Q: The target is a eukaryotic ACB domain-containing protein, and the binder is a nanobody, with residues numbered sequentially along each chain.

Target sequence: MPSAAFETAAAEVKKFKTTPNNDELLKLYGLFKQAKEGDSKNDKPSVFDPRARAKWQHWEDLKGTLPAEAETQYIALVEELKPKYT

Starting nanobody sequence: QVQLVESGGGLVQPGGSLRLSCAASGFLFSLYTMAWFRQAPGKEREGVSWLNLIDGSTTYVDSVKDRFTISRHNANNTVYLQMNMLKPEDTAIYYCAAIFFQDDSDSPEDYDYWGQGTQVTVSS

A model of the two together, with the target as the first chain:
Amino acid sequence: MPSAAFETAAAEVKKFKTTPNNDELLKLYGLFKQAKEGDSKNDKPSVFDPRARAKWQHWEDLKGTLPAEAETQYIALVEELKPKYT
Amino acid sequence: QVQLVESGGGLVQPGGSLRLSCAASGFLFSLYTMAWFRQAPGKEREGVSWLNLIDGSTTYVDSVKDRFTISRHNANNTVYLQMNMLKPEDTAIYYCAAIFFQDDSDSPEDYDYWGQGTQVTVSS
Repeated sequence: MPSAAFETAAAEVKKFKTTPNNDELLKLYGLFKQAKEGDSKNDKPSVFDPRARAKWQHWEDLKGTLPAEAETQYIALVEELKPKYT
Repeated sequence: QVQLVESGGGLVQPGGSLRLSCAASGFLFSLYTMAWFRQAPGKEREGVSWLNLIDGSTTYVDSVKDRFTISRHNANNTVYLQMNMLKPEDTAIYYCAAIFFQDDSDSPEDYDYWGQGTQVTVSS
């Protein structure tokens, strides 16, 4: 179950005033999924769908990362991004 | 304040077409997955189509695939659902909904924002 600090960080991302770049968004996505659900169980998406593959790859690259560690990394990333996007 | 306002519903004959619109305001539109849900009489609200505004990907339930098209207009923060080859079983209240990009869910209870709905009736 995600910590209160994690839920607070997730709420802060929803308050951003401008859109993070694609790399930042993919990192936020992967860490969020790993923290909430653990390792990805989805199959590798088709090479002909590069956007779905990028999302999958960023989550899959975190395979083996404990949910609590993913929470810590997510929180740190959100703190890094806040000055840029709030 | 957040608003999602649907329009474009109405009465149409089987085989006909309608285009639904969802005008969004009060949140950073580009960070959401926008979705259309529908609720037929006596049934639970079900997802119909999804548009991820970050990567542009679209998804459809099998029953509407190749008949419905979800799209967007970036300049006016509006999402559309083009509904072609309408059938009586498409009769429902159609809802626009938004979920933050990190959440991958088709469950209504996970959605952050909802419109009030627009009625689509396909009469025989």

A: Every structure and outcome here is a computed prediction, and none has been confirmed by experiment.

Q: The first step is Ser57Thr, in the binder's CDR2 loop, where the serine only grazes the target's Arg51. What happens?

A: The predicted binding is essentially unchanged, so the starting design stays. Threonine makes no lasting contact with the target, and its extra methyl group seems to have nothing to rest against.

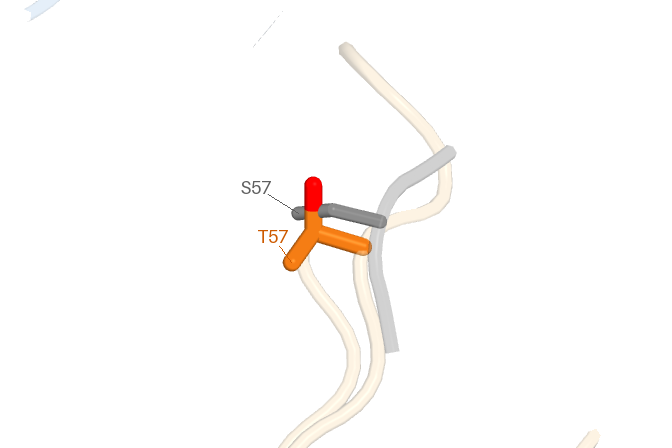
Ser57Thr, with no target residue near enough to draw; close-ups show the old side chain in gray, the new one in orange and target residues in blue. These views use one predicted model apiece and draw its polar contacts as dashes; the text follows the consensus of the predictions, so the two can differ.

Q: In CDR3, the binder's Phe101 lies against Leu25, Leu28 and Tyr29 of the target. How does Phe101Trp do?

A: It is predicted to bind more weakly, and phenylalanine stays. Tryptophan touches the same residues, so the contacts do not explain the loss. The larger ring may simply fit this hydrophobic patch less comfortably.

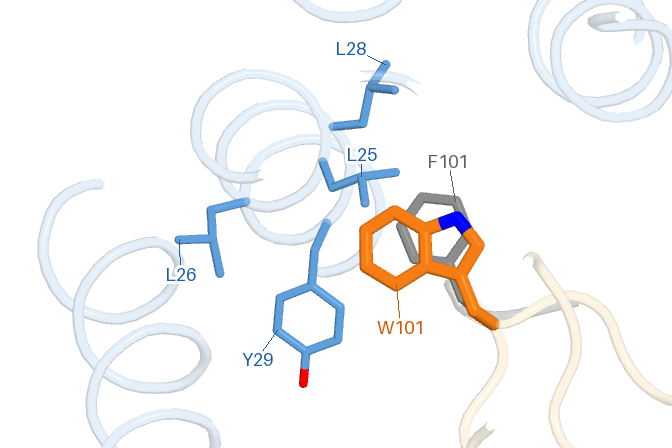
Phe101Trp with the target's Leu25, Leu26, Leu28 and Tyr29.

Q: Next door, the binder's Gln102 rests on the target's Phe32 and Tyr74 and hydrogen bonds to that tyrosine. What about Gln102Trp?

A: That ranks worse and is dropped. Tryptophan keeps touching both rings and also reaches the target's Ala10, Val13 and Leu28, but the hydrogen bond is gone. Elsewhere, the binder's Leu28 gains the target's Lys17, while binder Leu31 loses target Pro20, binder Phe101 loses target Leu28, and binder Asp104 loses its hydrogen bond to target Tyr29. The added hydrophobic surface probably cannot repay the lost polar bonds and disturbed packing.

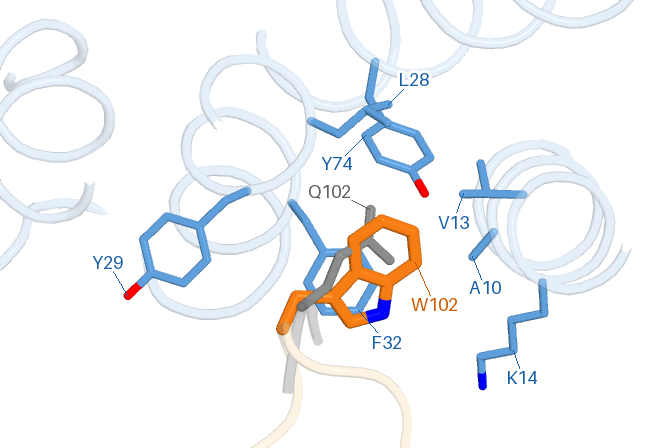
Gln102Trp with target residues including Ala10, Val13, Leu28, Phe32 and Tyr74.

Q: Asp104, also in CDR3, hydrogen bonds to the target's Tyr29 and forms a salt bridge with its Lys33. What does Asp104Tyr do?

A: It brings a large predicted loss, and the aspartate is kept. The mutant cannot be placed on the target with any confidence, so there are no new contacts to describe. A compact, negatively charged group beside a lysine and a tyrosine hydroxyl is plausibly an anchor that a neutral ring cannot replace.

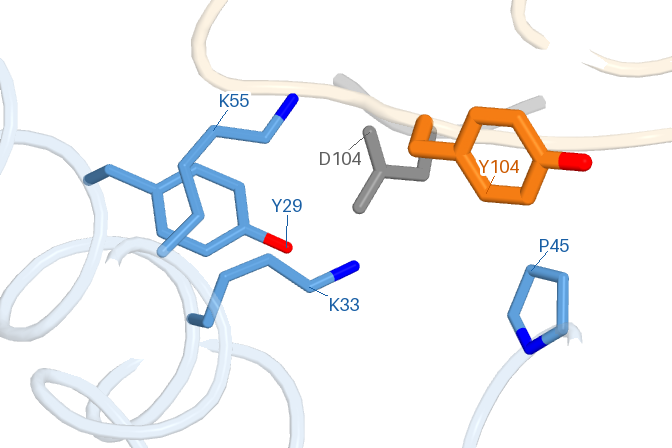
Asp104Tyr with the target's Tyr29, Lys33, Pro45 and Lys55.

Q: In CDR2, the binder's Asp55 leans on the target's Arg51 and hydrogen bonds to it through backbone. How does Asp55Glu fare?

A: The modelled interaction gets stronger, making this the best design so far. The binder shifts on the target, and glutamate lies against the target's Ala52 and Ala54 while hydrogen bonding to the backbone of Ala54 and Lys55. The extra methylene probably lets the carboxylate reach backbone NH groups in that helix, which are good partners for a negative charge.

The shift has other effects. In the binder, Ser30 now nestles against target Thr19 and Ile54 against target Leu26, while Leu31 leaves target Pro20 and Asp103 eases away from target Phe32.

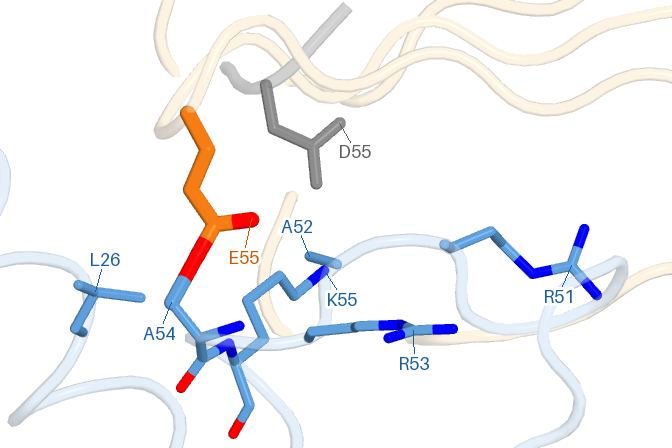
Asp55Glu with target residues including Arg51, Ala52, Ala54 and Lys55.

Q: With Glu55 in place, the binder's Asp104 touches and hydrogen bonds to the target's Tyr29, and its salt bridge is with the target's Lys55. What comes of Asp104Val?

A: The design is predicted to bind far more weakly, so valine is discarded. It finds no stable partner, and the binder moves. Ser30 loses its packing on target Thr19, Ile54 loses target Leu26, and Glu55 loses its bond to the backbone of target Lys55. Since both a small and a large neutral residue rank much worse here, the charge and hydrogen bonding of the carboxylate are probably what count.

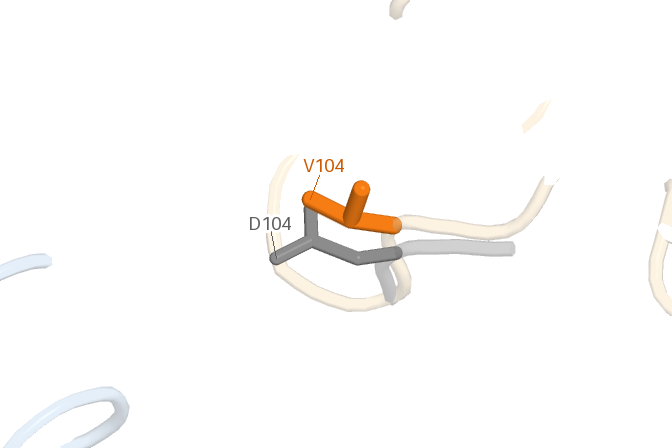
Asp104Val, with the old binder overlaid on the new pose and no target residue near enough to draw.

Q: Over in CDR1, the binder's Ser30 sits against the target's Thr19 and hydrogen bonds to it. What is the effect of Ser30Lys?

A: It is expected to help, and Lys30 joins Glu55 in the best design so far. Lysine gives up the hydrogen bond to Thr19 but still lies against it, and bonds to the target's Asn22 instead. Its length probably lets it pack with its carbon chain while its amine reaches a more distant partner. The binder also gains contacts from its Leu28 to target Lys17, its Leu31 to target Leu25, and its Thr59 to target Phe48, which may share in the benefit.

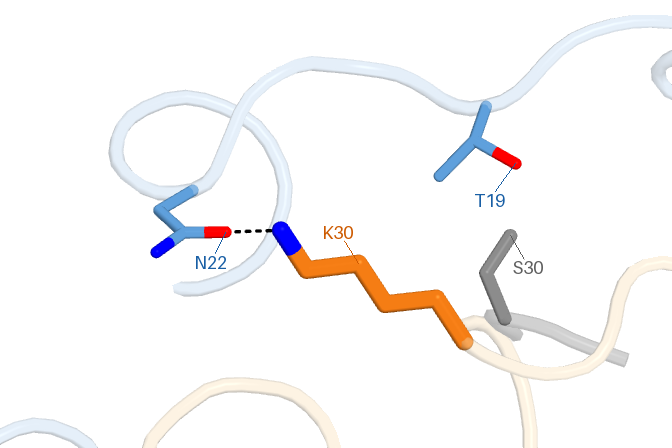
Ser30Lys with the target's Thr19 and Asn22.

Q: Ile54, in the binder's CDR2, is tucked against the target's Asn22, Leu25 and Leu26, with a backbone hydrogen bond to Asn22. How does Ile54Tyr compare?

A: The modelled interaction gets weaker, and isoleucine remains. Tyrosine keeps the target's Leu25, touches its Lys55 and makes a backbone hydrogen bond with its Arg51, but lets go of Asn22 and Leu26. The binder's Glu55 also loses its bonds to the helix backbone, and its Thr59 loses target Phe48. The long ring likely pushes CDR2 out of the arrangement that suits the glutamate.

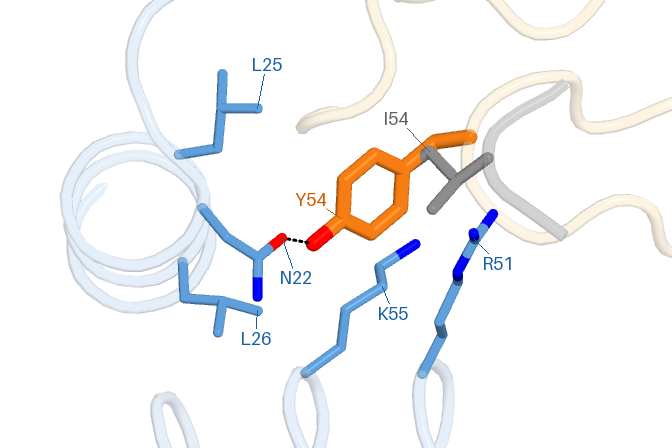
Ile54Tyr, with the old binder overlaid on the new pose, beside the target's Asn22, Leu25, Leu26, Arg51 and Lys55.

Q: The binder's Asp103, in CDR3, only brushes the target's Phe32. What does Asp103Tyr give?

A: It ranks about the same and is not carried forward. Tyrosine does settle against Phe32, but that contact brings no evident benefit. Unlike its neighbour at 104, this aspartate seems to be dispensable.

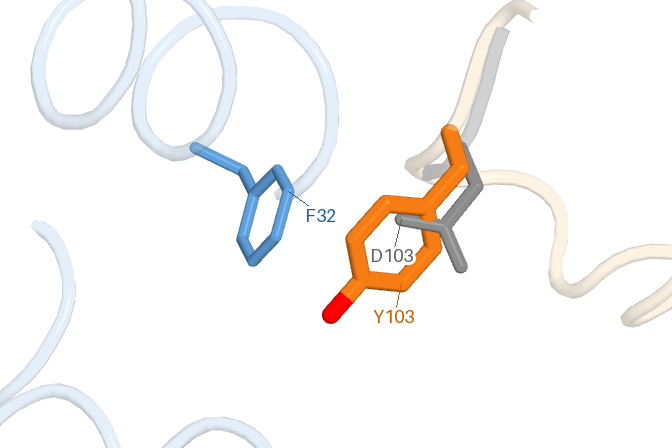
Asp103Tyr with the target's Phe32.

Q: In CDR1, the binder's own Leu28 lies on Lys17 and Thr18 in a target loop. What happens with Leu28Asn?

A: The mutation is expected to hurt, so leucine stays. Asparagine trades that packing for a hydrogen bond to the backbone of the target's Phe16, and the binder changes position. Its Ile54 picks up target Tyr29 and Lys55, but its Leu31 loses target Leu25 and its Glu55 loses the bonds to the helix backbone. A nonpolar side chain at 28 may help hold the whole binder in register.

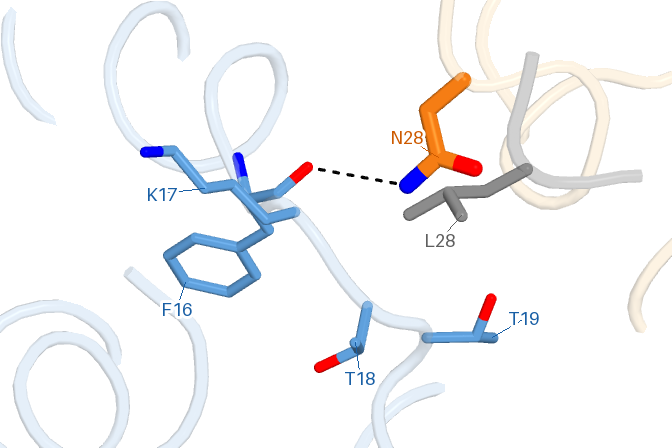
Leu28Asn with the target's Phe16, Lys17, Thr18 and Thr19.

Q: And Leu28Ile, replacing the same leucine against the target's Lys17 and Thr18?

A: There is no real predicted change, and the best design so far keeps leucine. Isoleucine covers the same target residues, and the binder's Lys30 adds a contact with target Leu25. Taken with the asparagine result, this suggests that hydrophobic character matters more here than the exact branching.

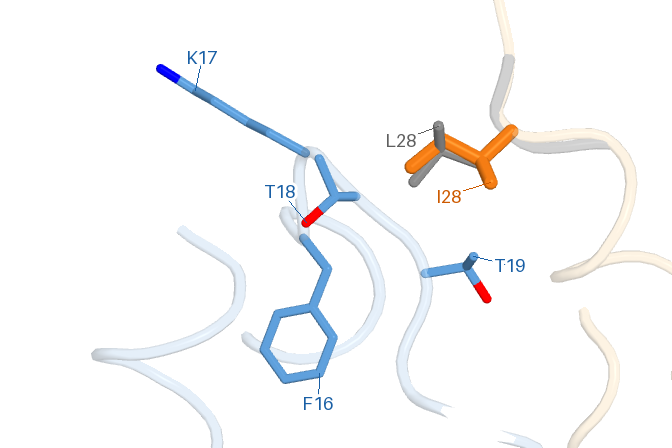
Leu28Ile with the target's Phe16, Lys17, Thr18 and Thr19.

Q: The binder's Thr59, in CDR2, touches the target's Val47 and Phe48. How does Thr59Tyr turn out?

A: The modelled interaction is about as strong as before, and threonine is retained. Tyrosine holds no consistent contact with the target. Losing Val47 and Phe48 at no apparent cost suggests that this edge of the interface contributes little.

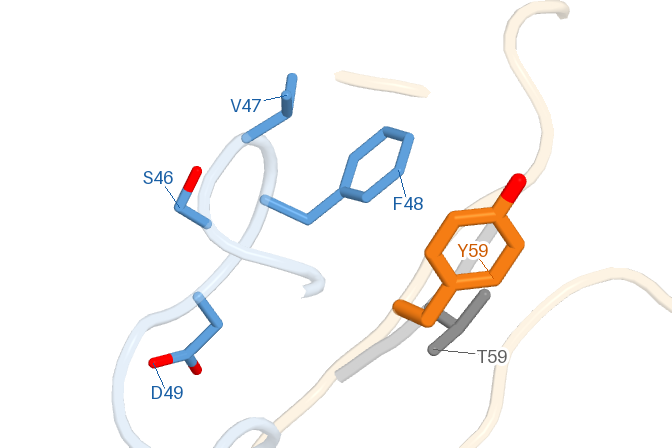
Thr59Tyr with the target's Ser46, Val47, Phe48 and Asp49.

Q: Asp112, in the binder's CDR3, forms a salt bridge with the target's Lys14. What about Asp112Glu?

A: The ranking hardly moves, so aspartate stays. Glutamate makes the same salt bridge, and the binder's Lys30 again picks up target Leu25. The flexible lysine on the target can probably meet an acid of either length.

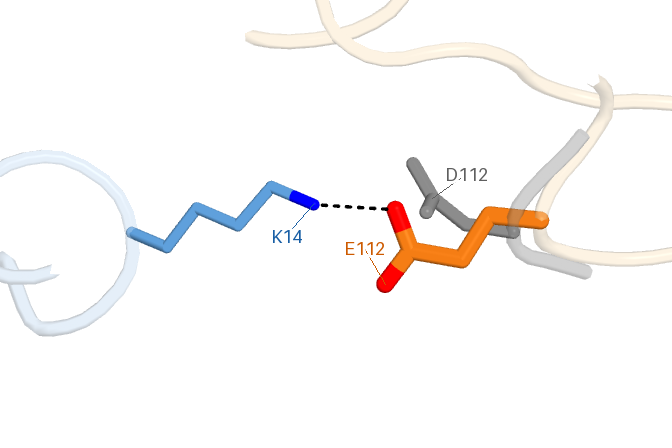
Asp112Glu with the target's Lys14.

Q: The binder's Ser57 now rests against the target's Ala52. What does Ser57Asn do?

A: It is predicted to bind about equally well and is left out. Asparagine touches the target's Arg51 as well as Ala52, without forming a hydrogen bond. Neither threonine nor asparagine makes a difference, so the position appears tolerant of small polar residues.

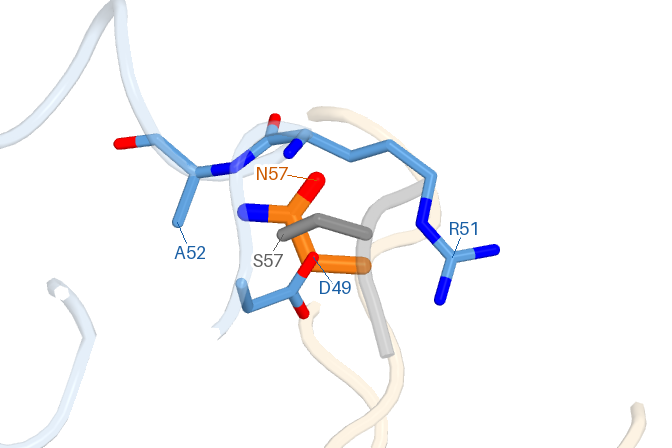
Ser57Asn with the target's Asp49, Arg51 and Ala52.

Q: In CDR1, the binder's Leu31 contacts the target's Thr19 and Leu25. How does Leu31Met do?

A: This is a predicted gain, and Met31 enters the best design so far. Methionine keeps both contacts and adds the target's Pro20. Its longer, unbranched chain can probably follow the surface between loop and helix more closely. The binder's Thr59 loses target Phe48, and its Lys30 gains target Leu25, though that contact also appears in steps with no benefit and is unlikely to be the main cause.

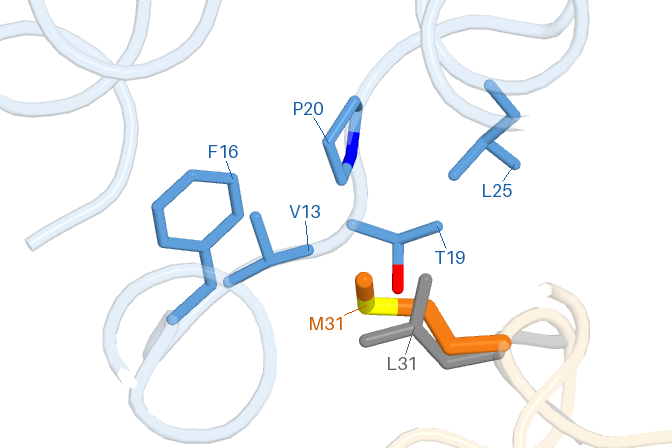
Leu31Met with the target's Val13, Phe16, Thr19, Pro20 and Leu25.

Q: The binder's Phe100, in CDR3, covers the target's Val13 and Lys14. What is the outcome of Phe100Leu?

A: It is predicted to bind more weakly, and phenylalanine is kept. Leucine touches the same residues, while the binder's Lys30 slips off target Leu25. The contacts explain little, but a broad ring may cover the valine and the lysine's carbon chain more fully.

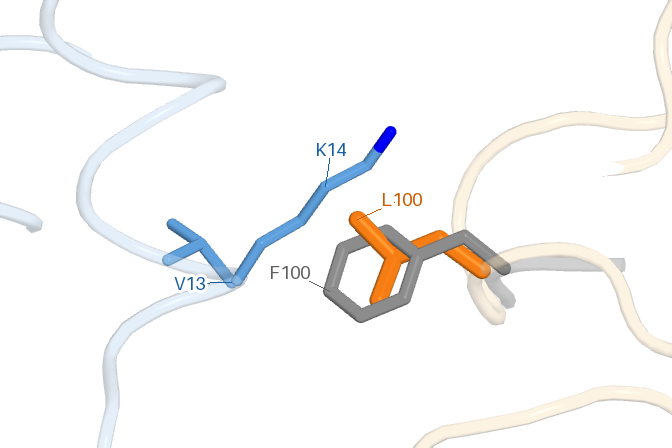
Phe100Leu with the target's Val13 and Lys14.

Q: Which design is best overall?

A: The one carrying Ser30Lys + Leu31Met + Asp55Glu. It is predicted to bind much more tightly than the starting nanobody, and its modelled interface is confident.

Final sequence: QVQLVESGGGLVQPGGSLRLSCAASGFLFKMYTMAWFRQAPGKEREGVSWLNLIEGSTTYVDSVKDRFTISRHNANNTVYLQMNMLKPEDTAIYYCAAIFFQDDSDSPEDYDYWGQGTQVTVSS

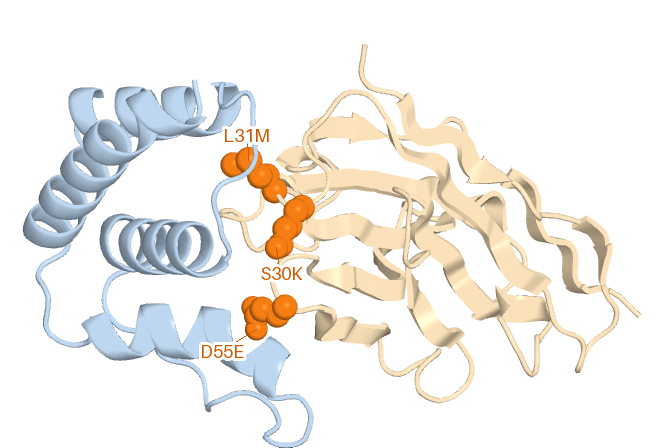
The whole final complex, with the target in pale blue, the binder in pale orange and the side chains that differ from the start as orange spheres.

Q: What does this target want from a binder?

A: In CDR3, the predictions favor aspartate at 104, hydrogen bonded to the target's Tyr29 and paired with its Lys33 and Lys55. They favor phenylalanine at 100 over target Val13 and Lys14, phenylalanine at 101 on target Leu25, Leu28 and Tyr29, and glutamine at 102 bonded to target Tyr74. Either acid serves at 112, opposite target Lys14.

In CDR2, they favor isoleucine at 54 against the target's Leu25 and Leu26, and glutamate at 55 to reach the backbone of its Ala54 and Lys55. In CDR1, they favor leucine or isoleucine at 28, lysine at 30 to reach target Asn22, and methionine at 31 across target Thr19, Pro20 and Leu25. The substitutions tried at binder positions 57, 59 and 103 make little difference.

The predictions argue against tryptophan at 101 or 102, tyrosine at 54, leucine at 100 and asparagine at 28, and most strongly against trading the acid at 104 for a neutral side chain such as valine or tyrosine.